Researcher: Which surface of the target does this minibinder cover?

Modeller: A patch made mostly of loops, mixing aromatic and acidic side chains, on a xylose isomerase-like TIM barrel domain-containing protein from Bacillota. The structures and binding changes alike come from computation, not measurement.

Researcher: The target sequence is: MIFSPSIEAIYCDTGIDFYESVARIARLGFETFEFWSWWDKDIHAIQRLTEEFGLTVGSFCTKMIPLVNPSRRKEYITGLEESIAAATSLGCKHLITQVGDEQLGLSRWEQKQSIVQGLKECVPLLQERGITLLVEPLNTKVDHPGYFLVRSQDGFEIIDEVDSPNVKLVFDIYHQQVSEGNLIPSMTGNVDKIGYLHAADHPGRHQPGTGEINLMNVLRAVDQAGYTGWVGLEYVPIGDPDESLVRIRFDFEEFSHETHW

The 85-residue binder starts as: SEELDELMAELRELLRAGEVASPAFREVKRRLRQYFEDNPDSEEDLEALLEAFAEGIDGMPAKQRFYWRNRFEDVDEIQAFLAQE

Computed backbone of the complex, before any changes:
């Protein structure tokens, strides 16, 4: 597995600037990092940092245009083309996309079909650049009330209907613990549909080991089921952020394919 | 209106705290929905509410603000949000 610190999750509330935060995770021995928005960043500065430190960008997000709304599909696709161009420029192979909030006046079936048809239209663009688009379920109990795609099974059904290696699920262990639990069976039964993991603990969305999620046992189970991909560390630290990352390196070394662990 | 001003003040505080799924937030949302059902032609009040959302969202924790930013571009989107639950 490849562990990818989320710069904006871990450092944004610390007062440490984004670019210094990238340098920090490199000095801690991480080879991959990720972030949320590309459109408010200096892409050339990120490129220079990745070259200086030998880093890769694991993922970042598409622009927030709701695929649940079929009238917004053209706008979504235009925004995706821009995000693909940014990803190509950074050598990033993964984009995370949120489907939007539930739309009044559309049935859940109509909204699901809007997502599926919109994603199918994106497949040629993704194939051309070798990009995987990662659809993200989010929790409505704590963080995202009104969001359309909550349950992992609904996400896996969307991935099945789109039926492309370029469209997978990002499984956020924190969000799915809040929404439904049953983490290990849900993940191990659907490893072929999962392109990326996100991890934080619950309650509080803090670093692994601070809450109720046995991340060690979860990662062991999905590793045995054949998952070899990324684990995005998307948490708000309790205490010093650098110490939290060092602890994760130490505790999860057995899963890492990174050379400095 | 004094009632709306109190609701908007509470809304801003809940947004800044990231408490958007709490019983308190659901109650403020319910009371805002009721206020606009009782005052259906109050465009100035809807614009004030849109501004209160924008101010509260700007103060949100970064993890929530990223998704919530630009969620409400106009008063129609506020009305649709209030109509949920």
């Amino acid at each position: 597995m490849i562990f990818s610190p989320s710069i904006e999750a871990i450092y944004c509330d610390t007062g440490i600037d984004f670019y210094e935060s990238v340098a920090r995770i490199a000095r801690l021995g991480f080879e991959t990092f990720e972030f949320w928005s590309w459109w408010d960043k200096d892409i050339h500065a990120i490129q220079r940092l990745t070259e200086e430190f030998g880093l890769t960008v694991g993922s970042f997000c598409t622009k927030m245009i709701p695929l649940v709304n079929p009238s917004r599909r053209k706008e979504y696709i235009t925004g995706l083309e821009e995000s693909i161009a940014a990803a190509t420029s950074l050598g990033c192979k993964h984009l995370i996309t949120q489907v939007g909030d539930e739309q009044l006046g559309l049935s859940r079936w109509e909204q699901k079909q809007s997502i599926v048809q919109g994603l199918k239209e994106c497949v040629p663009l993704l194939q051309e650049r070798g990009i995987t688009l990662l659809v993200e379920p989010l929790n409505t109990k704590v963080d995202h009330p009104g969001y359309f795609l909550v349950r992992s099974q609904d996400g896996f059904e969307i991935i099945d209907e789109v039926d492309s290696p370029n469209v997978k699920l990002v499984f956020d262990i924190y969000h799915q613990q809040v929404s439904e639990g049953n983490l290990i069976p849900s993940m191990t039964g659907n490893v072929d549909k999962i392109g990326y993991l996100h991890a934080a603990d619950h309650p509080g969305r803090h670093q692994p080991g601070t809450g109720e999620i046995n991340l060690m046992n979860v990662l062991r189970a999905v590793d045995q089921a054949g998952y070899t991909g990324w684990v995005g560390l998307e948490y708000v630290p309790i205490g010093d952020p650098d110490e939290s990352l060092v602890r994760i390196r130490f505790d999860f070394e057995e899963f890492s394919h990174e050379t400095h662990w | 209106s004094e009632e709306l001003d109190e609701l908007m003040a509470e809304l801003r505080e809940l947004l800044r705290a990231g408490e958007v799924a709490s019983p308190a937030f659901r109650e403020v949302k319910r009371r805002l929905r009721q206020y606009f059902e009782d005052n259906p032609d109050s465009e100035e009040d809807l614009e004030a509410l849109l501004e209160a959302f924008a101010e509260g969202i700007d103060g949100m924790p970064a993890k929530q603000r990223f998704y919530w930013r630009n969620r409400f571009e106009d008063v129609d989107e506020i009305q649709a949000f209030l109509a949920q639950e």

What does Ala21Pro/Gln64Tyr do to this parent?

Modeller: The binder's loop residue Ala21 rests against target Lys141 and Val142, while Gln64, in helix 4, grazes target Val142 and Asp143. Predicted binding is greatly reduced, and the variant cannot be placed reliably. Proline may distort the loop, or tyrosine may crowd the interface.

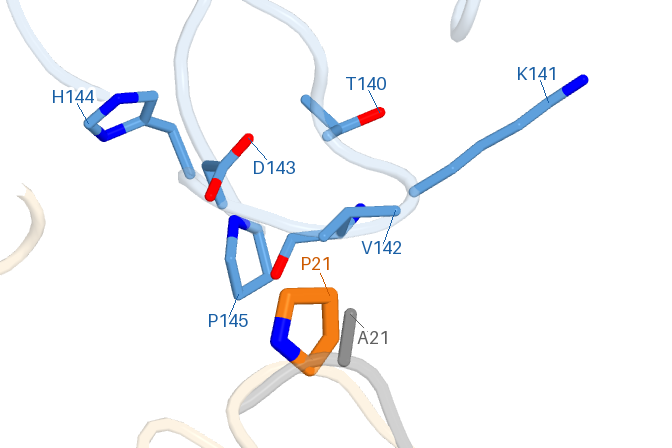
Ala21Pro is overlaid on the parent's pose near target Lys141 and Val142, with the old side chain gray, the new one orange and target residues blue. Dashes in these pictures mark polar contacts in a single prediction; the text follows the consensus of the predictions, so the two can differ.

Researcher: What about Val20Phe/Ala62Asn/Tyr67Lys?

Modeller: Val20 touches target Pro145, and Ala62 target Cys12. Tyr67, in helix 4, lies among target Met64, Gln98, His144 and Tyr147 and hydrogen-bonds to Asp101. The variant is predicted to bind far more weakly. No dependable pose emerges, perhaps partly because lysine cannot reproduce tyrosine's ring packing.

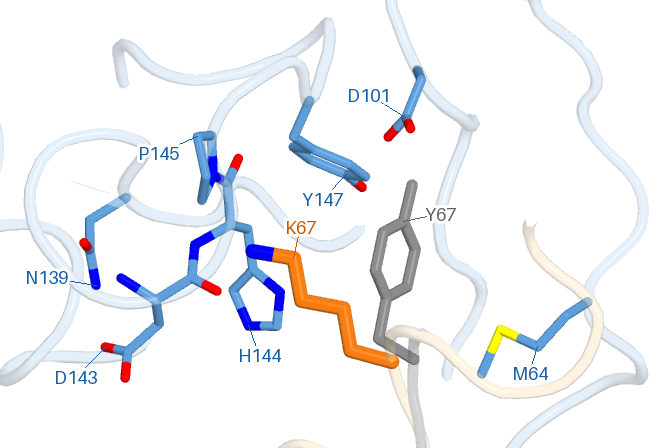
Tyr67Lys is overlaid on the parent's pose near target Met64, Asp101 and His144.

Researcher: And Ala62Pro/Phe66His?

Modeller: Both are in helix 4, Ala62 beside target Cys12 and Phe66 in a pocket of target Trp36, Ser37, Trp39, Cys61 and Met64. The pair is predicted to diminish binding sharply, leaving the placement uncertain. Histidine is probably too polar for that pocket, and proline may disturb the helix.

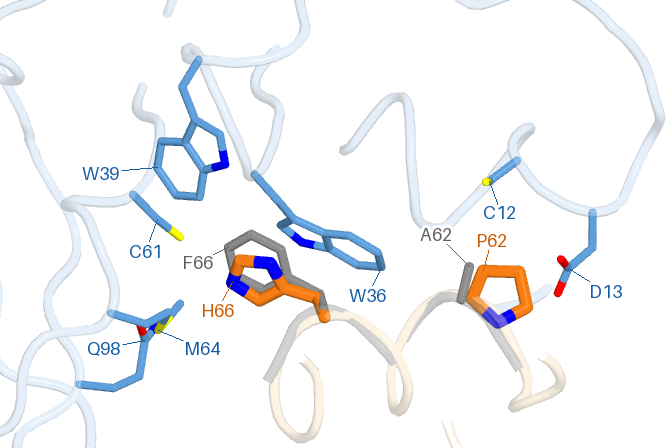
Ala62Pro/Phe66His is overlaid on the parent's pose near target Cys12, Trp36 and Trp39.

Researcher: How does Phe66Lys/Ala83Ser fare?

Modeller: Phe66 fills that same pocket, and Ala83, in helix 5, brushes target Leu104. Predicted binding is much reduced, with no trustworthy pose. Putting a charge among hydrophobic side chains is the likelier cause.

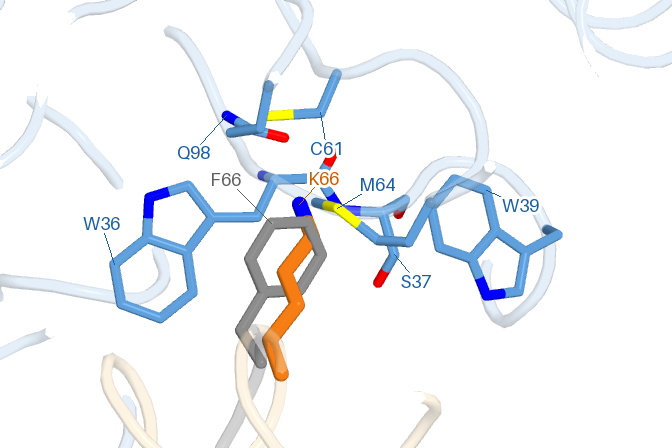
Phe66Lys is overlaid on the parent's pose near target Trp36, Trp39 and Met64.

Researcher: What happens with Lys63Met/Asp76Glu?

Modeller: Lys63, in helix 4, leans on target Trp36, while Asp76, in helix 5, has no lasting target contact. Predicted binding is greatly improved, and this becomes the parent. Met63 reaches target Ala9, Arg205, Glu234 and Val236 as well as Trp36. Hydrogen bonds appear from the binder's Ala62 backbone to target Asp13, and from its Gln64 and Trp68 to target Asp143. An uncharged chain plausibly settles beside Arg205 better than lysine does. Glu76 stays off the interface, though its contribution is not isolated.

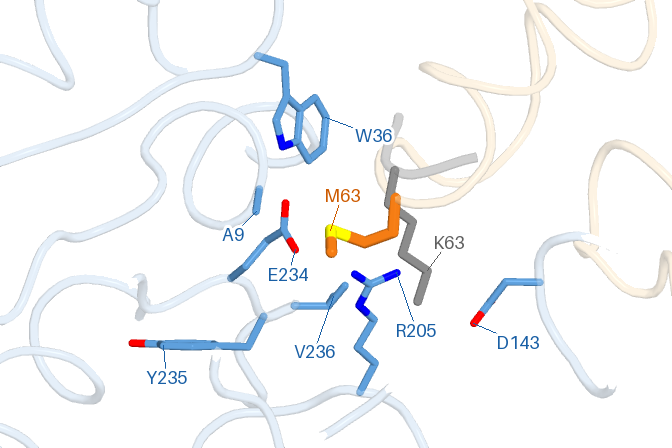
Lys63Met is shown among target Ala9, Trp36, Arg205 and Glu234.

Researcher: What about Arg65Lys/Tyr67Arg?

Modeller: Arg65, in helix 4, forms a salt bridge with target Asp13, and Tyr67 bonds to both the side chain and backbone of target Asp101. This variant is predicted to bind more weakly. Lys65 loses the bridge. Arg67 makes one with Asp101 but gives up the backbone bond and target Gln98, and binder Gln64 loses its hydrogen bond. The new charge pair apparently cannot repay those losses.

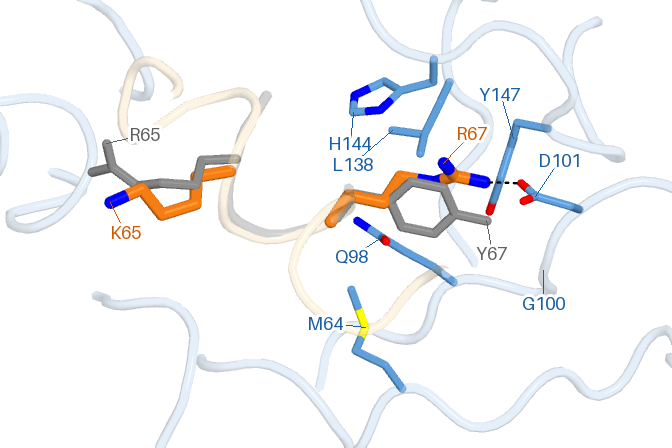
Arg65Lys/Tyr67Arg is shown with target Met64, Asp101 and Tyr147.

Researcher: And Val20Ala/Ala21Val/Arg65Glu?

Modeller: Val20 sits against target Asp143 and Pro145, Ala21 against Val142, and Arg65 pairs with target Asp13. Together these substitutions are predicted to diminish binding greatly. Val21 adds contact with Pro145, but Ala20 hardly reaches it, Glu65 has no steady partner, and the hydrogen bonds to Asp143 disappear. Repulsion between Glu65 and Asp13 may compound the loop's altered fit.

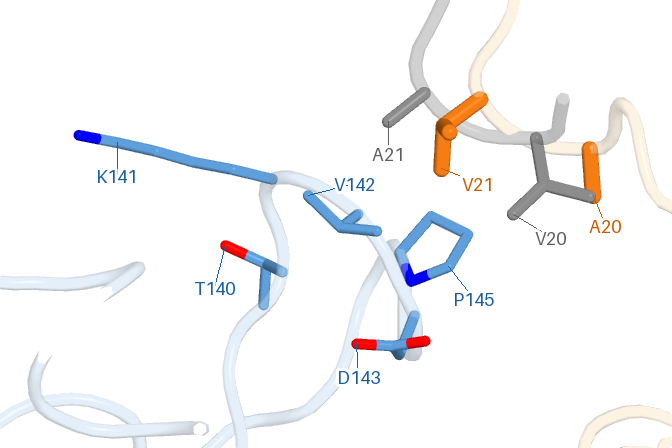
Val20Ala/Ala21Val is shown beside target Val142, Asp143 and Pro145.

Researcher: What does Met63Ile/Asn70Glu/Gln84Arg do?

Modeller: Met63 occupies the site around target Trp36 and Arg205, and Asn70, in helix 4, touches target Met64. Gln84, in the binder's tail, hydrogen-bonds to the backbone of target Glu102. The variant is predicted to bind more tightly and becomes the parent. Ile63 keeps methionine's contacts and adds target Tyr235, Glu70 still meets Met64, and Arg84 trades the hydrogen bond for contact with target Leu104. Better packing may explain the gain, but no single substitution can take the credit.

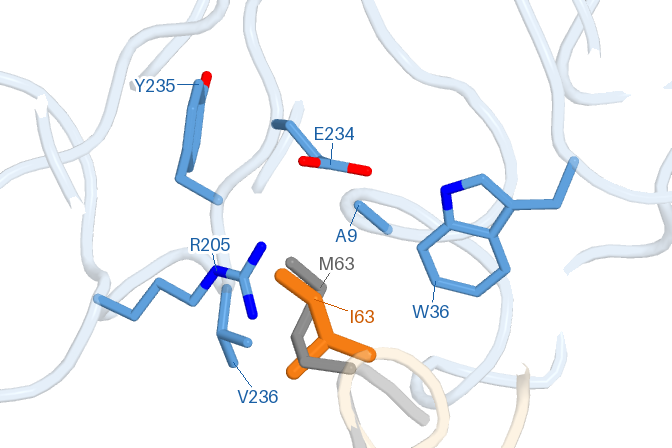
Met63Ile is shown among target Trp36, Arg205 and Tyr235.

Researcher: How about Phe66Leu/Phe81Leu?

Modeller: Phe66 spans its pocket from target Trp36 to Met64, whereas Phe81, in helix 5, makes no sustained target contact. Predicted binding is sharply reduced. Leu66 retains only Trp36, and binder Tyr67 and Arg71 lose their bonds to the target backbone. Leucine seems too small for the pocket, although Leu81 could also affect the binder's fold.

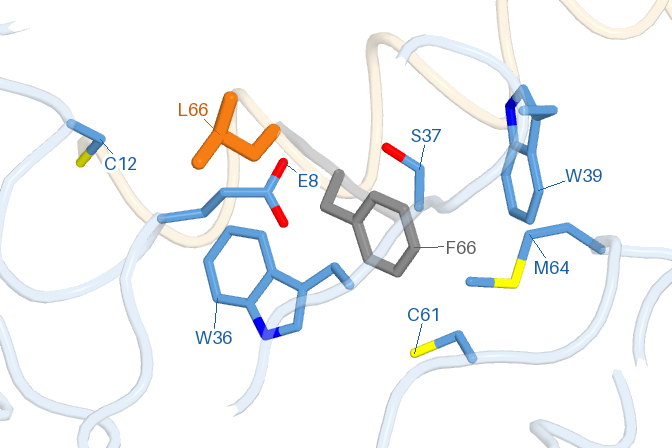
Phe66Leu is shown with target Trp36, Trp39, Cys61 and Met64.

Researcher: And Arg69Ile/Arg84Ala?

Modeller: Arg69, in helix 4, makes a salt bridge with target Asp40, and Arg84 lies along target Leu104. The pair is predicted to diminish binding. Ile69 has no stable contact and Ala84 only skims Leu104, so either loss could matter.

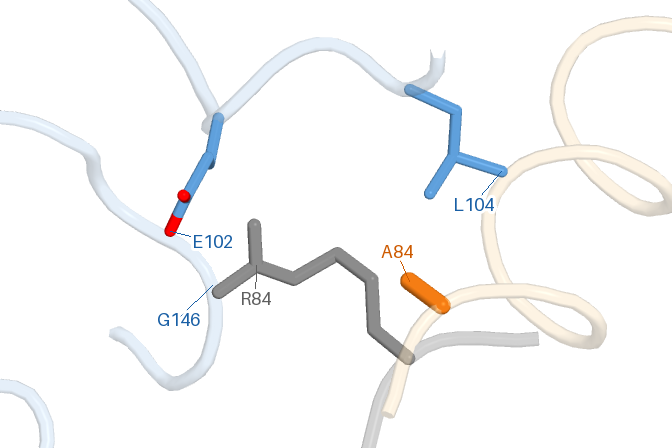
Arg84Ala is shown near target Glu102 and Leu104.

Researcher: What comes of Ala21Gln/Phe66Trp/Arg71Asn?

Modeller: Ala21 touches target Lys141, Val142 and Pro145, and Phe66 sits in its pocket. Arg71, in helix 4, pairs with target Asp101 and bonds to the Pro145 backbone. Predicted binding is reduced. Gln21 gains a bond to the backbone of target Thr140, and Trp66 exchanges target Ser37 and Trp39 for Gln98. Asn71 loses both of arginine's interactions, which may outweigh the gains.

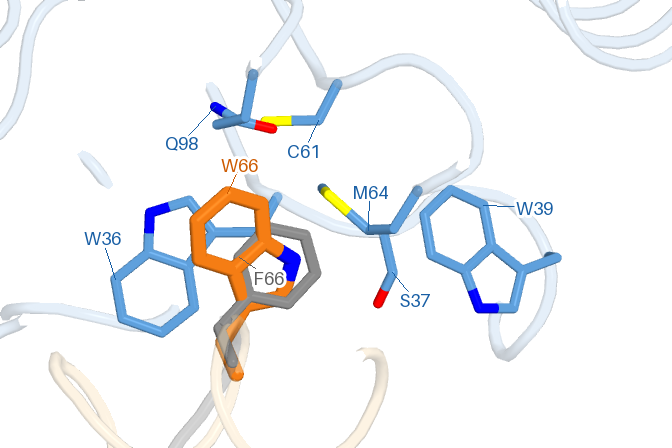
Phe66Trp is shown among target Trp36, Cys61, Met64 and Gln98.

Researcher: What about Ala21Ile/Arg84Asn?

Modeller: Ala21 meets that same target loop, and Arg84 meets target Leu104. This variant is predicted to bind much more weakly. Ile21 keeps alanine's partners, Asn84 merely grazes target Glu102, and binder Val20, Ala62 and Ile63 shed some packing. The bulkier loop residue may nudge the binder aside while the tail loses its hold.

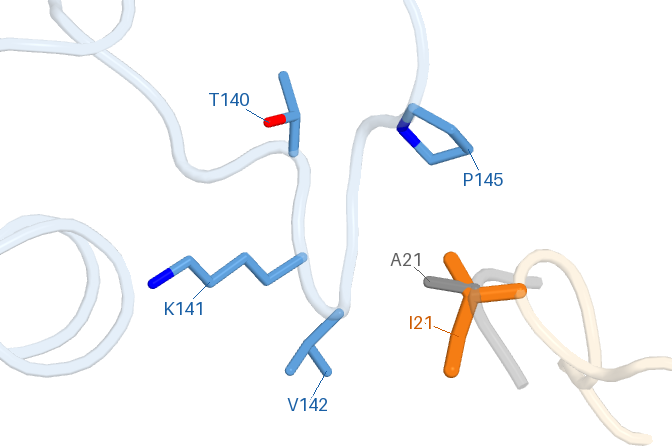
Ala21Ile is shown beside target Lys141, Val142 and Pro145.

Researcher: And Val20Tyr/Phe66Leu?

Modeller: Val20 contacts target Asp143 and Pro145, and Phe66 the pocket by target Trp36 and Trp39. Predicted binding is greatly reduced, and the arrangement is too uncertain to assign contacts. An underfilled pocket would fit the earlier leucine result, though Tyr20 may also crowd its site.

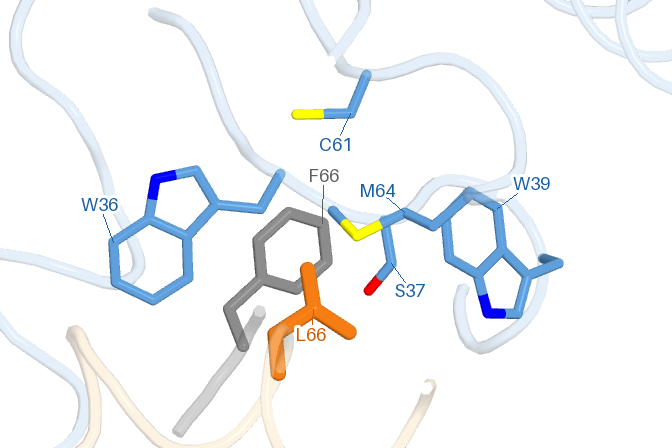
Phe66Leu is shown near target Trp36, Ser37 and Trp39.

Researcher: How does Pro61His/Ile63Trp/Gln64His fare?

Modeller: Pro61, in the loop before helix 4, brushes target Asp13. Ile63 nestles among target Ala9, Trp36, Arg205 and Glu234 through Val236, and Gln64 bonds to target Asp143. The combination is predicted to diminish binding severely. His61 and His64 preserve their predecessors' contacts. Trp63 bonds to target His144 but leaves Ala9 and Glu234 through Val236, and binder Tyr67 loses its bond to the target backbone. Tryptophan is probably too large here.

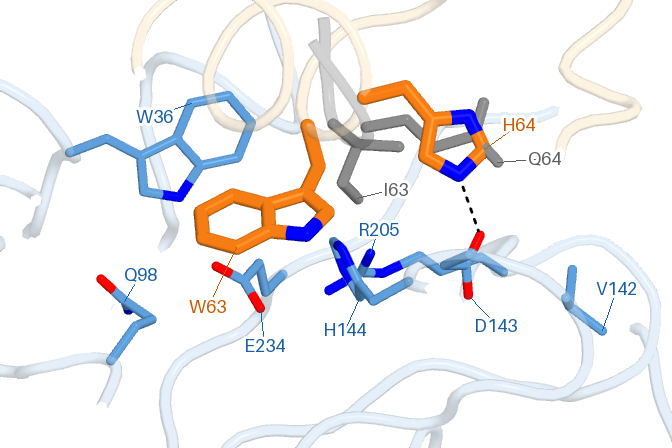
Ile63Trp/Gln64His is shown with target Trp36, Asp143, His144 and Arg205.

Researcher: What does Pro61Glu/Tyr67Phe/Ala80Leu do?

Modeller: Pro61 lightly touches target Asp13, as Ala80, in helix 5, does target Leu104. Tyr67 hydrogen-bonds to target Asp101. The variant is predicted to bind far more weakly, and no reliable placement results. Removing tyrosine's hydroxyl is a plausible cause, but so is putting glutamate near Asp13.

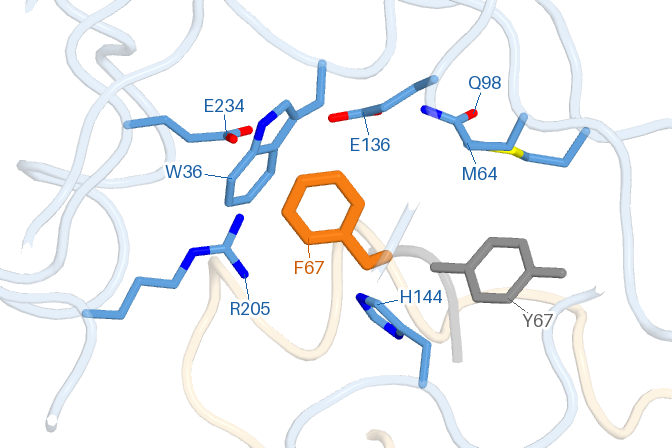
Tyr67Phe is overlaid on the parent's pose near target Met64, Gln98 and His144.

Researcher: Which design comes out best overall?

Modeller: The one carrying Lys63Ile/Asn70Glu/Asp76Glu/Gln84Arg. It is predicted to bind far more tightly than the start, with a confidently modelled interface. Its sequence is: SEELDELMAELRELLRAGEVASPAFREVKRRLRQYFEDNPDSEEDLEALLEAFAEGIDGMPAIQRFYWRERFEDVEEIQAFLARE

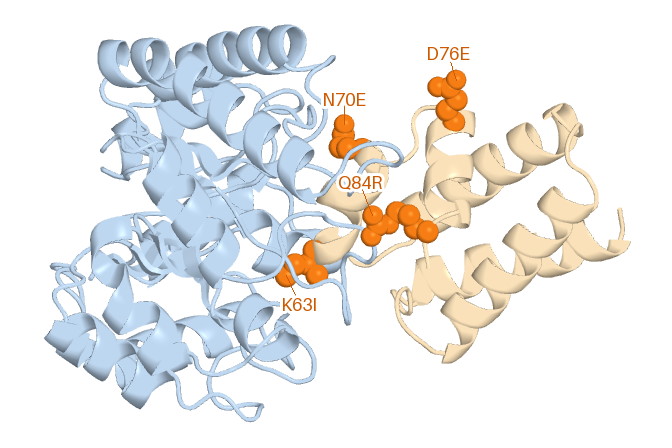
The final complex has the target in pale blue, the binder in pale orange and the side chains that differ from the start as orange spheres.

Researcher: So what does this target want from a binder?

Modeller: The predictions favor an interface carried by binder helix 4, though substitutions always come in combinations, so each preference is an inference. Position 63 suits a medium-sized hydrophobic chain, isoleucine or methionine, over lysine or tryptophan. Phe66 fits the pocket by target Trp36 and Trp39, and Tyr67 combines ring packing with hydrogen bonds to target Asp101. Every variant replacing either has weaker predicted binding, even with another aromatic residue.

Around that core, the predictions favor binder Arg65, Arg69 and Arg71 opposite target Asp13, Asp40 and Asp101, with binder Gln64 and Trp68 bonding to target Asp143. At the binder's edges, they favor Val20, a small Ala21 and a long Arg84 against target Leu104. They disfavor enlarging those two loop residues, shortening the one in the tail, putting polar groups in the phenylalanine pocket and placing acids beside target Asp13.